# Side-chain substitutions in a nanobody against a DUF192 protein

The target was a DUF192 domain-containing protein from Pseudomonadota: MTRAGRFGALALAVLWGTASAAASDARLPLRIGPHAFQVELAATPQQRQRGLMGRTHLAADGGMLFVFEQPGRHCFWMHDTPLPLSIAFIDSAGRIASLADMQPRTETPHCPSADVRYALEVRQGEFQRRGITARMQVGGLPQ

The starting nanobody, numbered sequentially and not by an antibody scheme, was: DVQLQASGGGSVQAGGSLRLSCVASQNIESFFYMGWYRQVPGSQRERVALILGDAPYYAGSVEGRFTISRDNAKNSIYLQMNNLKPEDSAVYYCRAAGFGSYWGQGTQVTVSS

Structure prediction before any mutation:
Amino acid sequence: MTRAGRFGALALAVLWGTASAAASDARLPLRIGPHAFQVELAATPQQRQRGLMGRTHLAADGGMLFVFEQPGRHCFWMHDTPLPLSIAFIDSAGRIASLADMQPRTETPHCPSADVRYALEVRQGEFQRRGITARMQVGGLPQ
Amino acid sequence: DVQLQASGGGSVQAGGSLRLSCVASQNIESFFYMGWYRQVPGSQRERVALILGDAPYYAGSVEGRFTISRDNAKNSIYLQMNNLKPEDSAVYYCRAAGFGSYWGQGTQVTVSS
């Protein structure tokens, strides 16, 4: 009877694990309507926990896509995150469930309105400038 | 409705120790994080320590002296406060945060010189 939003125990030293190095340089193209983004991927628990902490620069079409193994109410915060960010919470079908602007260096929880499998962080204001809103479909998401 | 009961405050000489406890009325694994904040009269409430899953986060002024921990079976978090200083005197509040924000009643900590 385990509820969603739990941080799973990881901690396997995989001898042939090459995920981190290759993933850190690869940009994943995403598309939302006519708008293209080139985003970094946070797919492991360690990558997700680090996020964009300490980052001082992010391109206008850049961002970070967080990928969760299971759908859930995955909350985010801005601990040690100096860049102002906006987040789009994306359900398993690839639709944006909700969006939020997040203030730098705060521990205020930002939680999705529904179960989500993905979250996309971009520079604050970039969703608004492009007219990106809830219910819009995100293309290019990893399965 | 979430209820948080904080306890363990008191008076101690500088250099002494106290342990605060906070018991929640529901499963604490359902929250994004829990933690301790403190407030002196006339000041804003300040973060002391947070625990998110197994990861602790401390204010710089208490790092190395305070330890936050959790016990999911008892729906509780704790703050072990060692090497207390007069500057640590405050009302300490337990918080649970996630889809809502819940605060316990304060417990007074007084550290005399």

Every structure and change in binding described here came from computation, and none was measured.

## Step 1: Positions 98 and 99

Changing the binder's glycine 98 to tyrosine and phenylalanine 99 to leucine, both in CDR3, was predicted to diminish binding greatly. Gly98 had grazed the target's Pro109 and Cys111, while Phe99 had rested against its Arg73 and Cys111. The variant could not be placed reliably on the target. Tyrosine may have needed more room than glycine left, but either substitution could have been responsible. The starting sequence remained the working design.

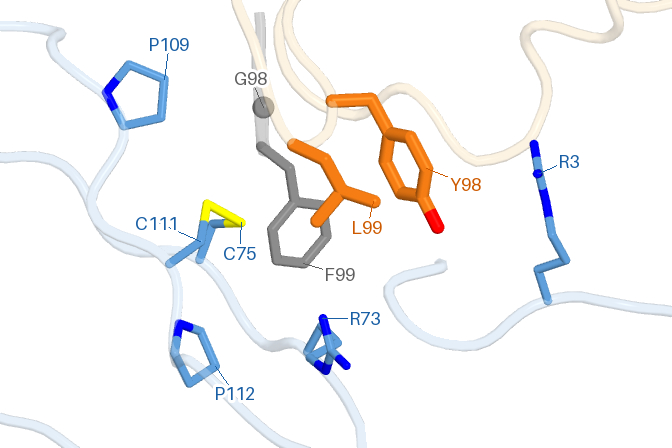
Glycine 98 to tyrosine and phenylalanine 99 to leucine, overlaid on the earlier pose, with old side chains gray, new ones orange, and target residues including Arg73, Pro109 and Cys111 blue. These views use one predicted model apiece and draw its polar contacts as dashes; the text goes by what most predictions agree on, which may be fewer bonds.

## Step 2: Positions 32, 57 and 97

Phenylalanine 32 to valine in CDR1, tyrosine 57 to phenylalanine in CDR2 and alanine 97 to leucine in CDR3 were together predicted to diminish binding sharply. Phe32 had covered target Cys75, Phe76, Trp77 and Pro109, the last also brushed by Ala97. Tyr57 had lain against target Trp77 and His79 and hydrogen-bonded to Gln49. No dependable complex emerged, perhaps because valine could not span the patch that the ring had covered. All three substitutions were dropped.

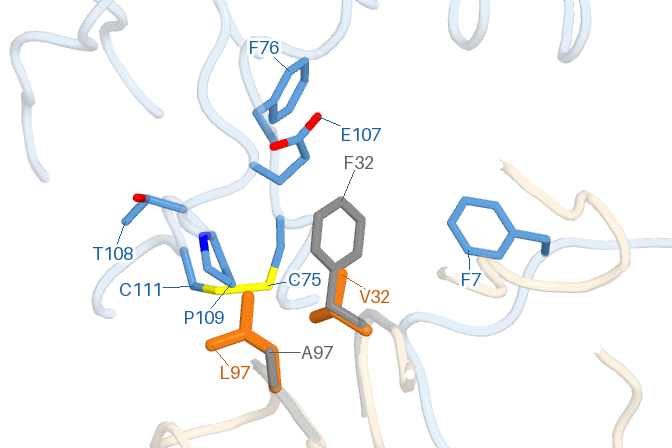
Phenylalanine 32 to valine and alanine 97 to leucine, overlaid on the earlier pose near target Cys75, Phe76 and Pro109.

## Step 3: Position 52

In CDR2, leucine 52 to lysine was predicted to boost binding. Both side chains leaned on the target's Trp77, so the contacts alone did not explain the gain. Lysine can lay its hydrocarbon stem along an indole ring while its charged tip reaches water or the ring's electron-rich face, which may have suited this spot. Lys52 entered the working design.

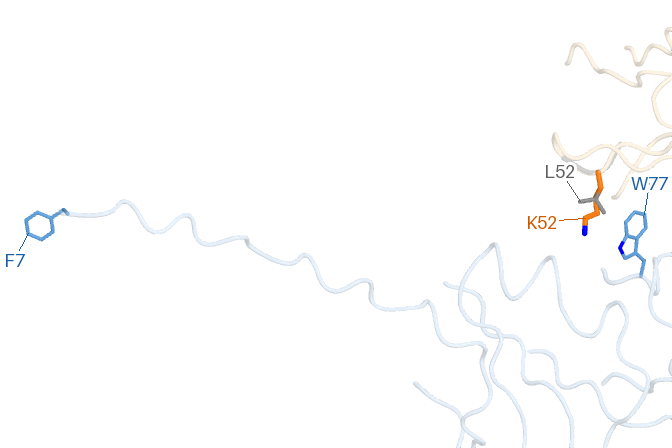
Leucine 52 to lysine, with target Phe7 and Trp77.

## Step 4: Position 101

Serine 101 to aspartate, in CDR3, left predicted binding essentially unchanged. Neither residue held a lasting contact with the target, so the added charge probably had little to act on. The binder's Phe99 picked up a contact with target Cys75, without evident benefit. The working design kept Ser101.

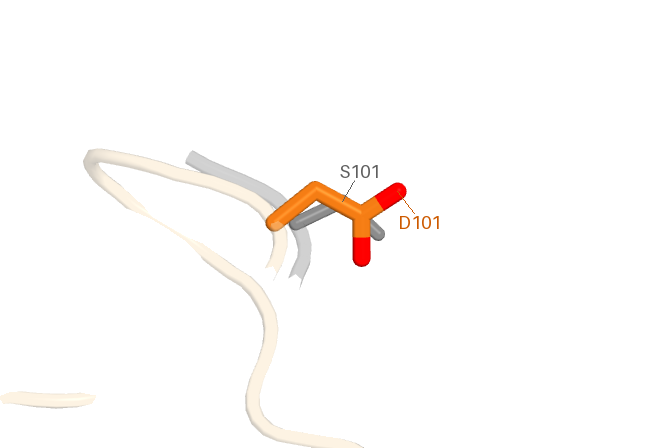
Serine 101 to aspartate, with no target residue near enough to draw.

## Step 5: Positions 32, 50 and 98

This step combined phenylalanine 32 to valine, leucine 50 to methionine and glycine 98 to tyrosine, and was predicted to diminish binding severely. Leu50, in CDR2, had sat against target Trp77 and Glu107. The variant had no trustworthy placement from which to read new contacts. Val32 and Tyr98 had each appeared in an earlier large loss, making them likelier causes than Met50, though none was tested alone. Nothing was carried forward.

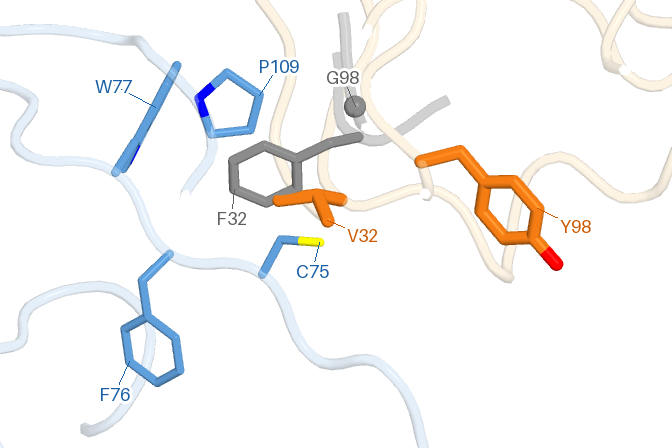
Phenylalanine 32 to valine and glycine 98 to tyrosine, with target Cys75, Phe76, Trp77 and Pro109.

## Step 6: Positions 55 and 99

Pairing alanine 55 to valine with phenylalanine 99 to alanine was predicted to boost binding. Val55, in CDR2, only skimmed the target's helical Gln49, as alanine had. Phe99 had been touching target Arg73, whereas Ala99 touched Cys111. The salt bridge from the binder's framework Arg47 to target Glu107 disappeared.

The credit could not be divided between the substitutions, but apparently neither that bridge nor a ring at position 99 was essential. Both substitutions joined the working design.

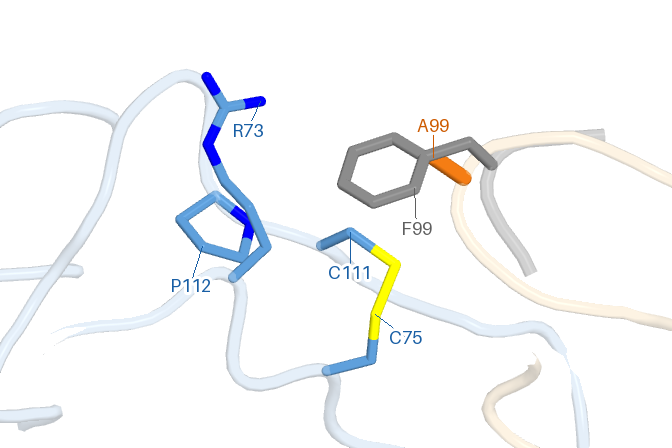
Phenylalanine 99 to alanine, with target Arg73, Cys75, Cys111 and Pro112.

## Step 7: Positions 29, 99 and 101

Next came glutamate 29 to serine, alanine 99 to valine and serine 101 to aspartate, a set predicted to boost binding. Ala99 had reached only target Cys111, while Val99 reached Arg73 as well. Binder positions 29, in CDR1, and 101 made no persistent target contact before or after.

A compact, branched side chain plausibly fitted between the cysteine and the nonpolar stem of the arginine. Valine was not isolated, however, and moving a negative charge could have mattered indirectly. All three substitutions were kept.

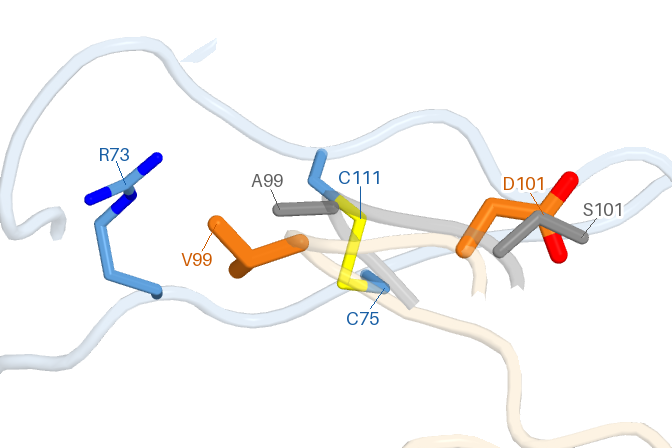
Alanine 99 to valine and serine 101 to aspartate, with target Arg73, Cys75 and Cys111.

## Step 8: Positions 52, 55 and 99

Lysine 52 to arginine, valine 55 to isoleucine and valine 99 to tyrosine were jointly predicted to diminish binding. Arg52 stayed on target Trp77 and added a hydrogen bond to Gln49, against which Ile55 also settled. Tyr99 retained target Arg73 and Cys111, extended to Cys75 and Pro112, and hydrogen-bonded to the Pro112 backbone. The binder's Arg47 regained its bridge to target Glu107.

These richer contacts did not explain the loss. Larger side chains can carry costs in strain or in burying polar groups, which may have outweighed the gains. The working design stood.

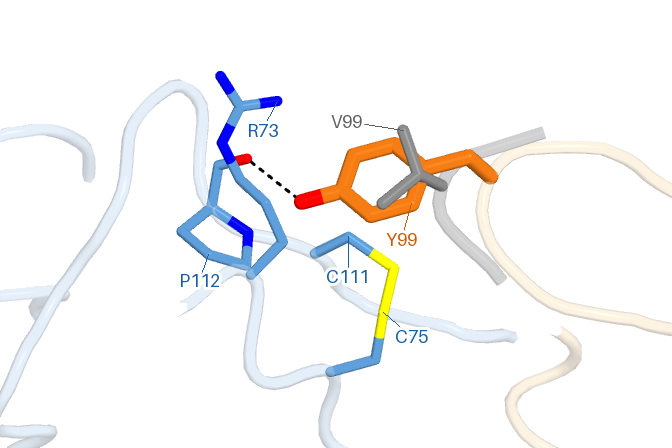
Valine 99 to tyrosine, with target Arg73, Cys75, Cys111 and Pro112.

## Step 9: Positions 52 and 95

When lysine 52 to arginine accompanied arginine 95 to phenylalanine, binding was predicted to diminish greatly. Arg52 lay against target Trp77 and Gln49, and both it and the binder's Tyr57 hydrogen-bonded to Gln49. In CDR3, Arg95 had lightly touched target Pro109, but Phe95 held no steady contact, and the binder's Tyr33 lost its own contact with Pro109. Arg95 may therefore have helped position neighbouring side chains. Neither substitution was retained.

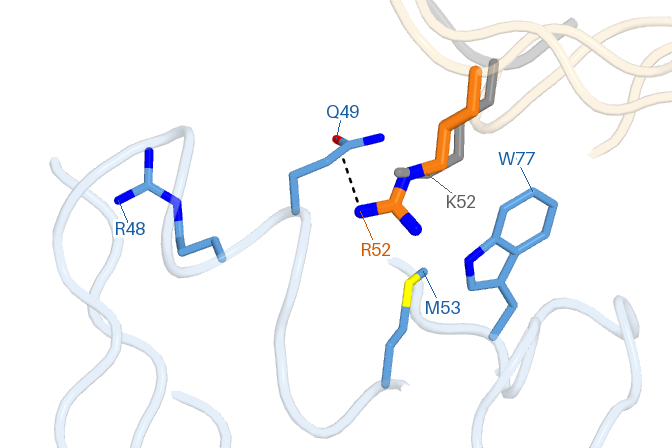
Lysine 52 to arginine, with target Arg48, Gln49, Met53 and Trp77.

## Step 10: Positions 32 and 52

Phenylalanine 32 to leucine, made with lysine 52 to arginine, was predicted to diminish binding steeply. Phe32 had spanned target Cys75, Phe76, Trp77 and Pro109, with Lys52 also on Trp77, but the variant's position was uncertain. Leucine is hydrophobic yet lacks a broad, flat face, so shape may have mattered here, although Arg52 could have shared the blame. The pair was discarded.

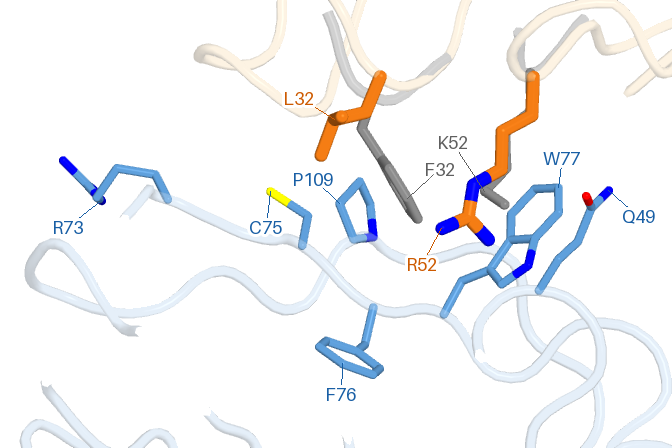
Phenylalanine 32 to leucine and lysine 52 to arginine, overlaid on the earlier pose near target Gln49, Cys75, Phe76, Trp77 and Pro109.

## Step 11: Position 33

On its own, tyrosine 33 to lysine in CDR1 was predicted to diminish binding drastically. Tyr33 had nestled among target Trp77, Glu107 and Pro109 and hydrogen-bonded to the Glu107 backbone. With lysine, no convincing complex formed. A positive charge might look attractive beside a glutamate, but a flexible chain probably could not replace a rigid ring that provided both packing and a well-placed hydrogen bond. Tyr33 stayed.

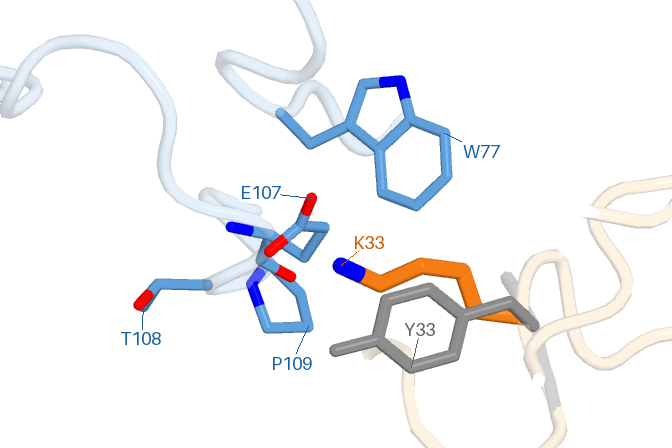
Tyrosine 33 to lysine, overlaid on the earlier pose near target Trp77, Glu107 and Pro109.

## Step 12: Positions 33, 95 and 98

A variant carrying tyrosine 33 to asparagine, arginine 95 to valine and glycine 98 to tryptophan was predicted to diminish binding greatly. All three original residues had bordered target Pro109, and Gly98 had also grazed Cys75 and Cys111. The new arrangement was too uncertain to interpret. Given step 11, losing the Tyr33 ring might have sufficed, and tryptophan could have added crowding. The working design was unchanged.

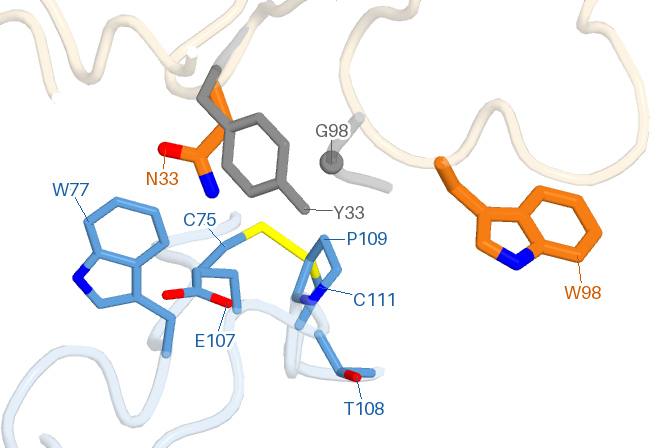
Tyrosine 33 to asparagine and glycine 98 to tryptophan, overlaid on the earlier pose near target Trp77, Glu107, Pro109 and Cys111.

## Step 13: Position 57

Changing tyrosine 57 to histidine was predicted to diminish binding by a wide margin. Tyr57 had pressed against target Trp77 and His79, whereas histidine kept no stable contact. The binder shifted, and its Tyr33 and Leu50 lost their packing against target Glu107, although Arg47 recovered its salt bridge there. The smaller, more polar ring seemed unable to brace the binder in its former orientation, and it was not adopted.

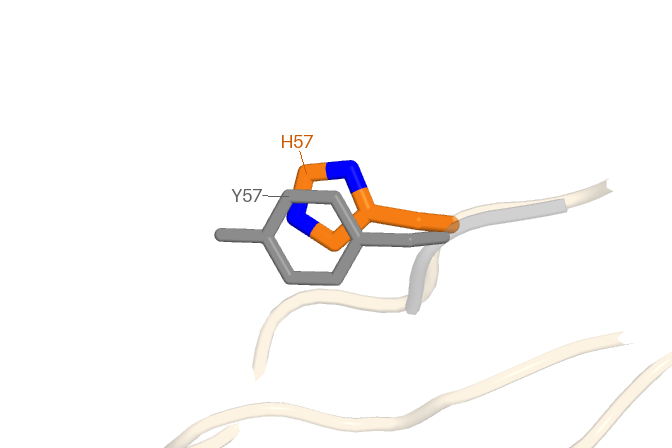
Tyrosine 57 to histidine, with the old binder overlaid on the new pose and no target residue near enough to draw.

## Step 14: Position 32

With phenylalanine 32 to proline as the only substitution, binding was predicted to diminish severely. The ring that had covered target Cys75, Phe76, Trp77 and Pro109 was gone, and no reliable binding geometry remained. This agreed with the valine and leucine variants in suggesting a need for the aromatic surface, though proline may also have distorted the CDR1 backbone. Phe32 was retained.

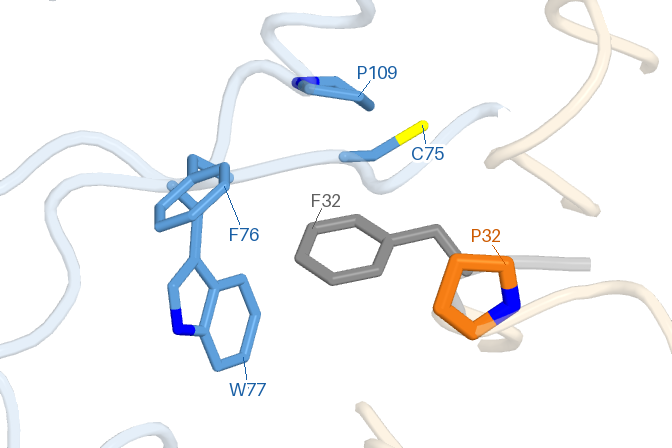
Phenylalanine 32 to proline, overlaid on the earlier pose near target Cys75, Phe76, Trp77 and Pro109.

## Step 15: Positions 52 and 98

Lysine 52 to arginine plus glycine 98 to proline was predicted to diminish binding sharply. Lys52 had rested on target Trp77, and Gly98 had skirted Cys75, Pro109 and Cys111, but the variant could not be positioned with any assurance. Tyrosine, tryptophan and proline at position 98 had all accompanied large losses, suggesting that the loop needed glycine's small size or backbone freedom. Both substitutions were set aside.

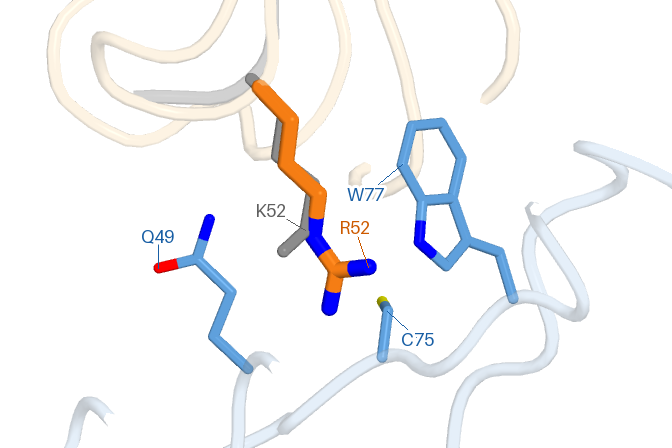
Lysine 52 to arginine, overlaid on the earlier pose near target Gln49, Cys75 and Trp77.

## Step 16: Position 95

The single substitution of arginine 95 to tyrosine was predicted to diminish binding. Each residue made only glancing contact with target Pro109. Elsewhere, the binder's Ala97 gained packing against Pro109 and its Arg47 bridged to target Glu107, but its Val99 lost target Cys111. As in step 9, an aromatic residue here coincided with changes in other contacts, consistent with a supporting role for arginine. The working design kept Arg95.

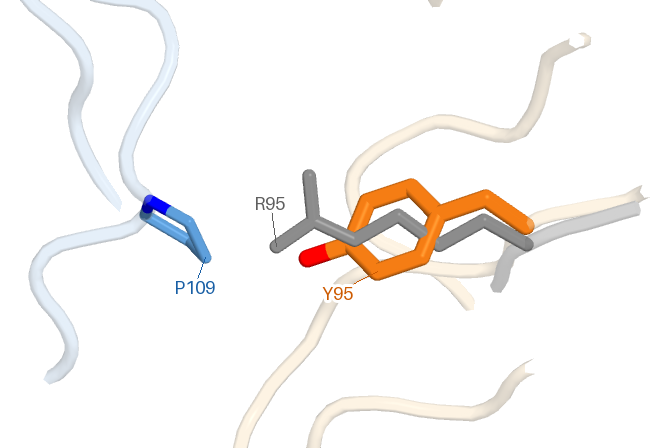
Arginine 95 to tyrosine, with target Pro109.

## Step 17: Positions 52 and 99

Together, lysine 52 to valine and valine 99 to tyrosine were predicted to diminish binding greatly. Lys52 had met target Trp77, and Val99 had met Arg73 and Cys111, but the variant gave no credible complex. Valine may have been too short to serve at position 52, and Tyr99 had already featured in a loss. Their effects could not be separated, and neither was kept.

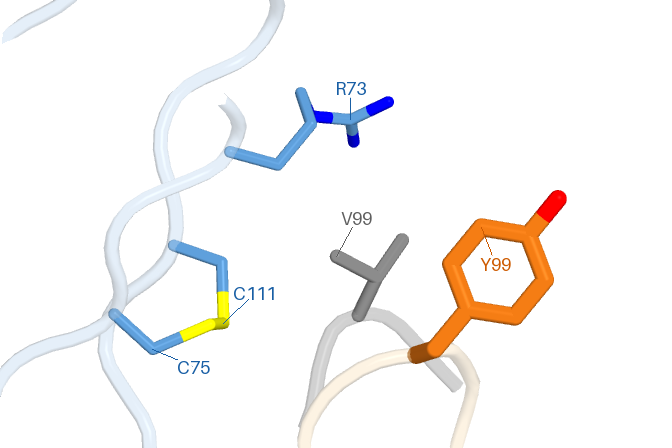
Valine 99 to tyrosine, overlaid on the earlier pose near target Arg73, Cys75 and Cys111.

## The final design

The best design overall was the working design from step 7: DVQLQASGGGSVQAGGSLRLSCVASQNISSFFYMGWYRQVPGSQRERVALIKGDVPYYAGSVEGRFTISRDNAKNSIYLQMNNLKPEDSAVYYCRAAGVGDYWGQGTQVTVSS

It differed from the start by glutamate 29 to serine, leucine 52 to lysine, alanine 55 to valine, phenylalanine 99 to valine and serine 101 to aspartate. Together these were predicted to boost binding greatly, and the interface was modelled with confidence.

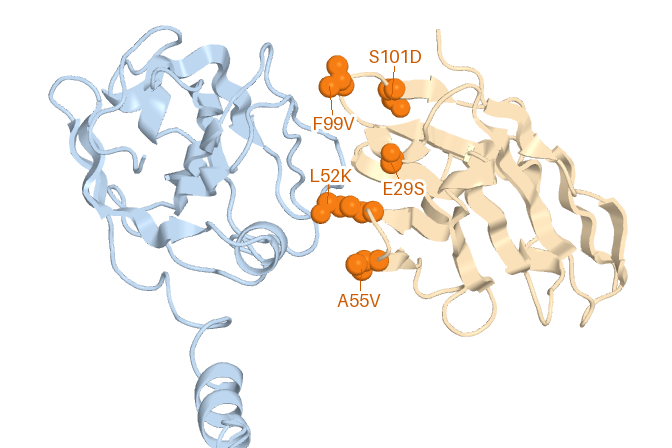
The final complex, with the target pale blue, the binder pale orange and side chains that differ from the start as orange spheres.

## What the predictions favored

The predictions favored a binder that gathered aromatic side chains around the target's loop residue Trp77. Phe32 covered it along with target Cys75, Phe76 and Pro109. Tyr33 linked it to target Glu107 and Pro109 and added a hydrogen bond to the backbone, while Tyr57 spanned it and target His79. A lone substitution at each of these binder positions produced a large predicted loss.

Around that core, Leu50 lay against target Glu107, and lysine was preferred to leucine at position 52 beside Trp77. Arginine and valine there appeared only in losing combinations. At position 99, the favored designs carried a compact nonpolar residue, with valine reaching target Arg73 and Cys111. Ser29, Val55 and Asp101 arrived in successful combinations but had no demonstrated benefit of their own.

The predictions argued against shrinking the aromatic core, putting a ring in place of Arg95, or adding bulk or rigidity at Gly98, although that glycine was never changed alone. They also gave no reason to pursue extra polar contacts for their own sake: new hydrogen bonds to target Gln49 and a restored salt bridge to target Glu107 both turned up in variants predicted to bind less well.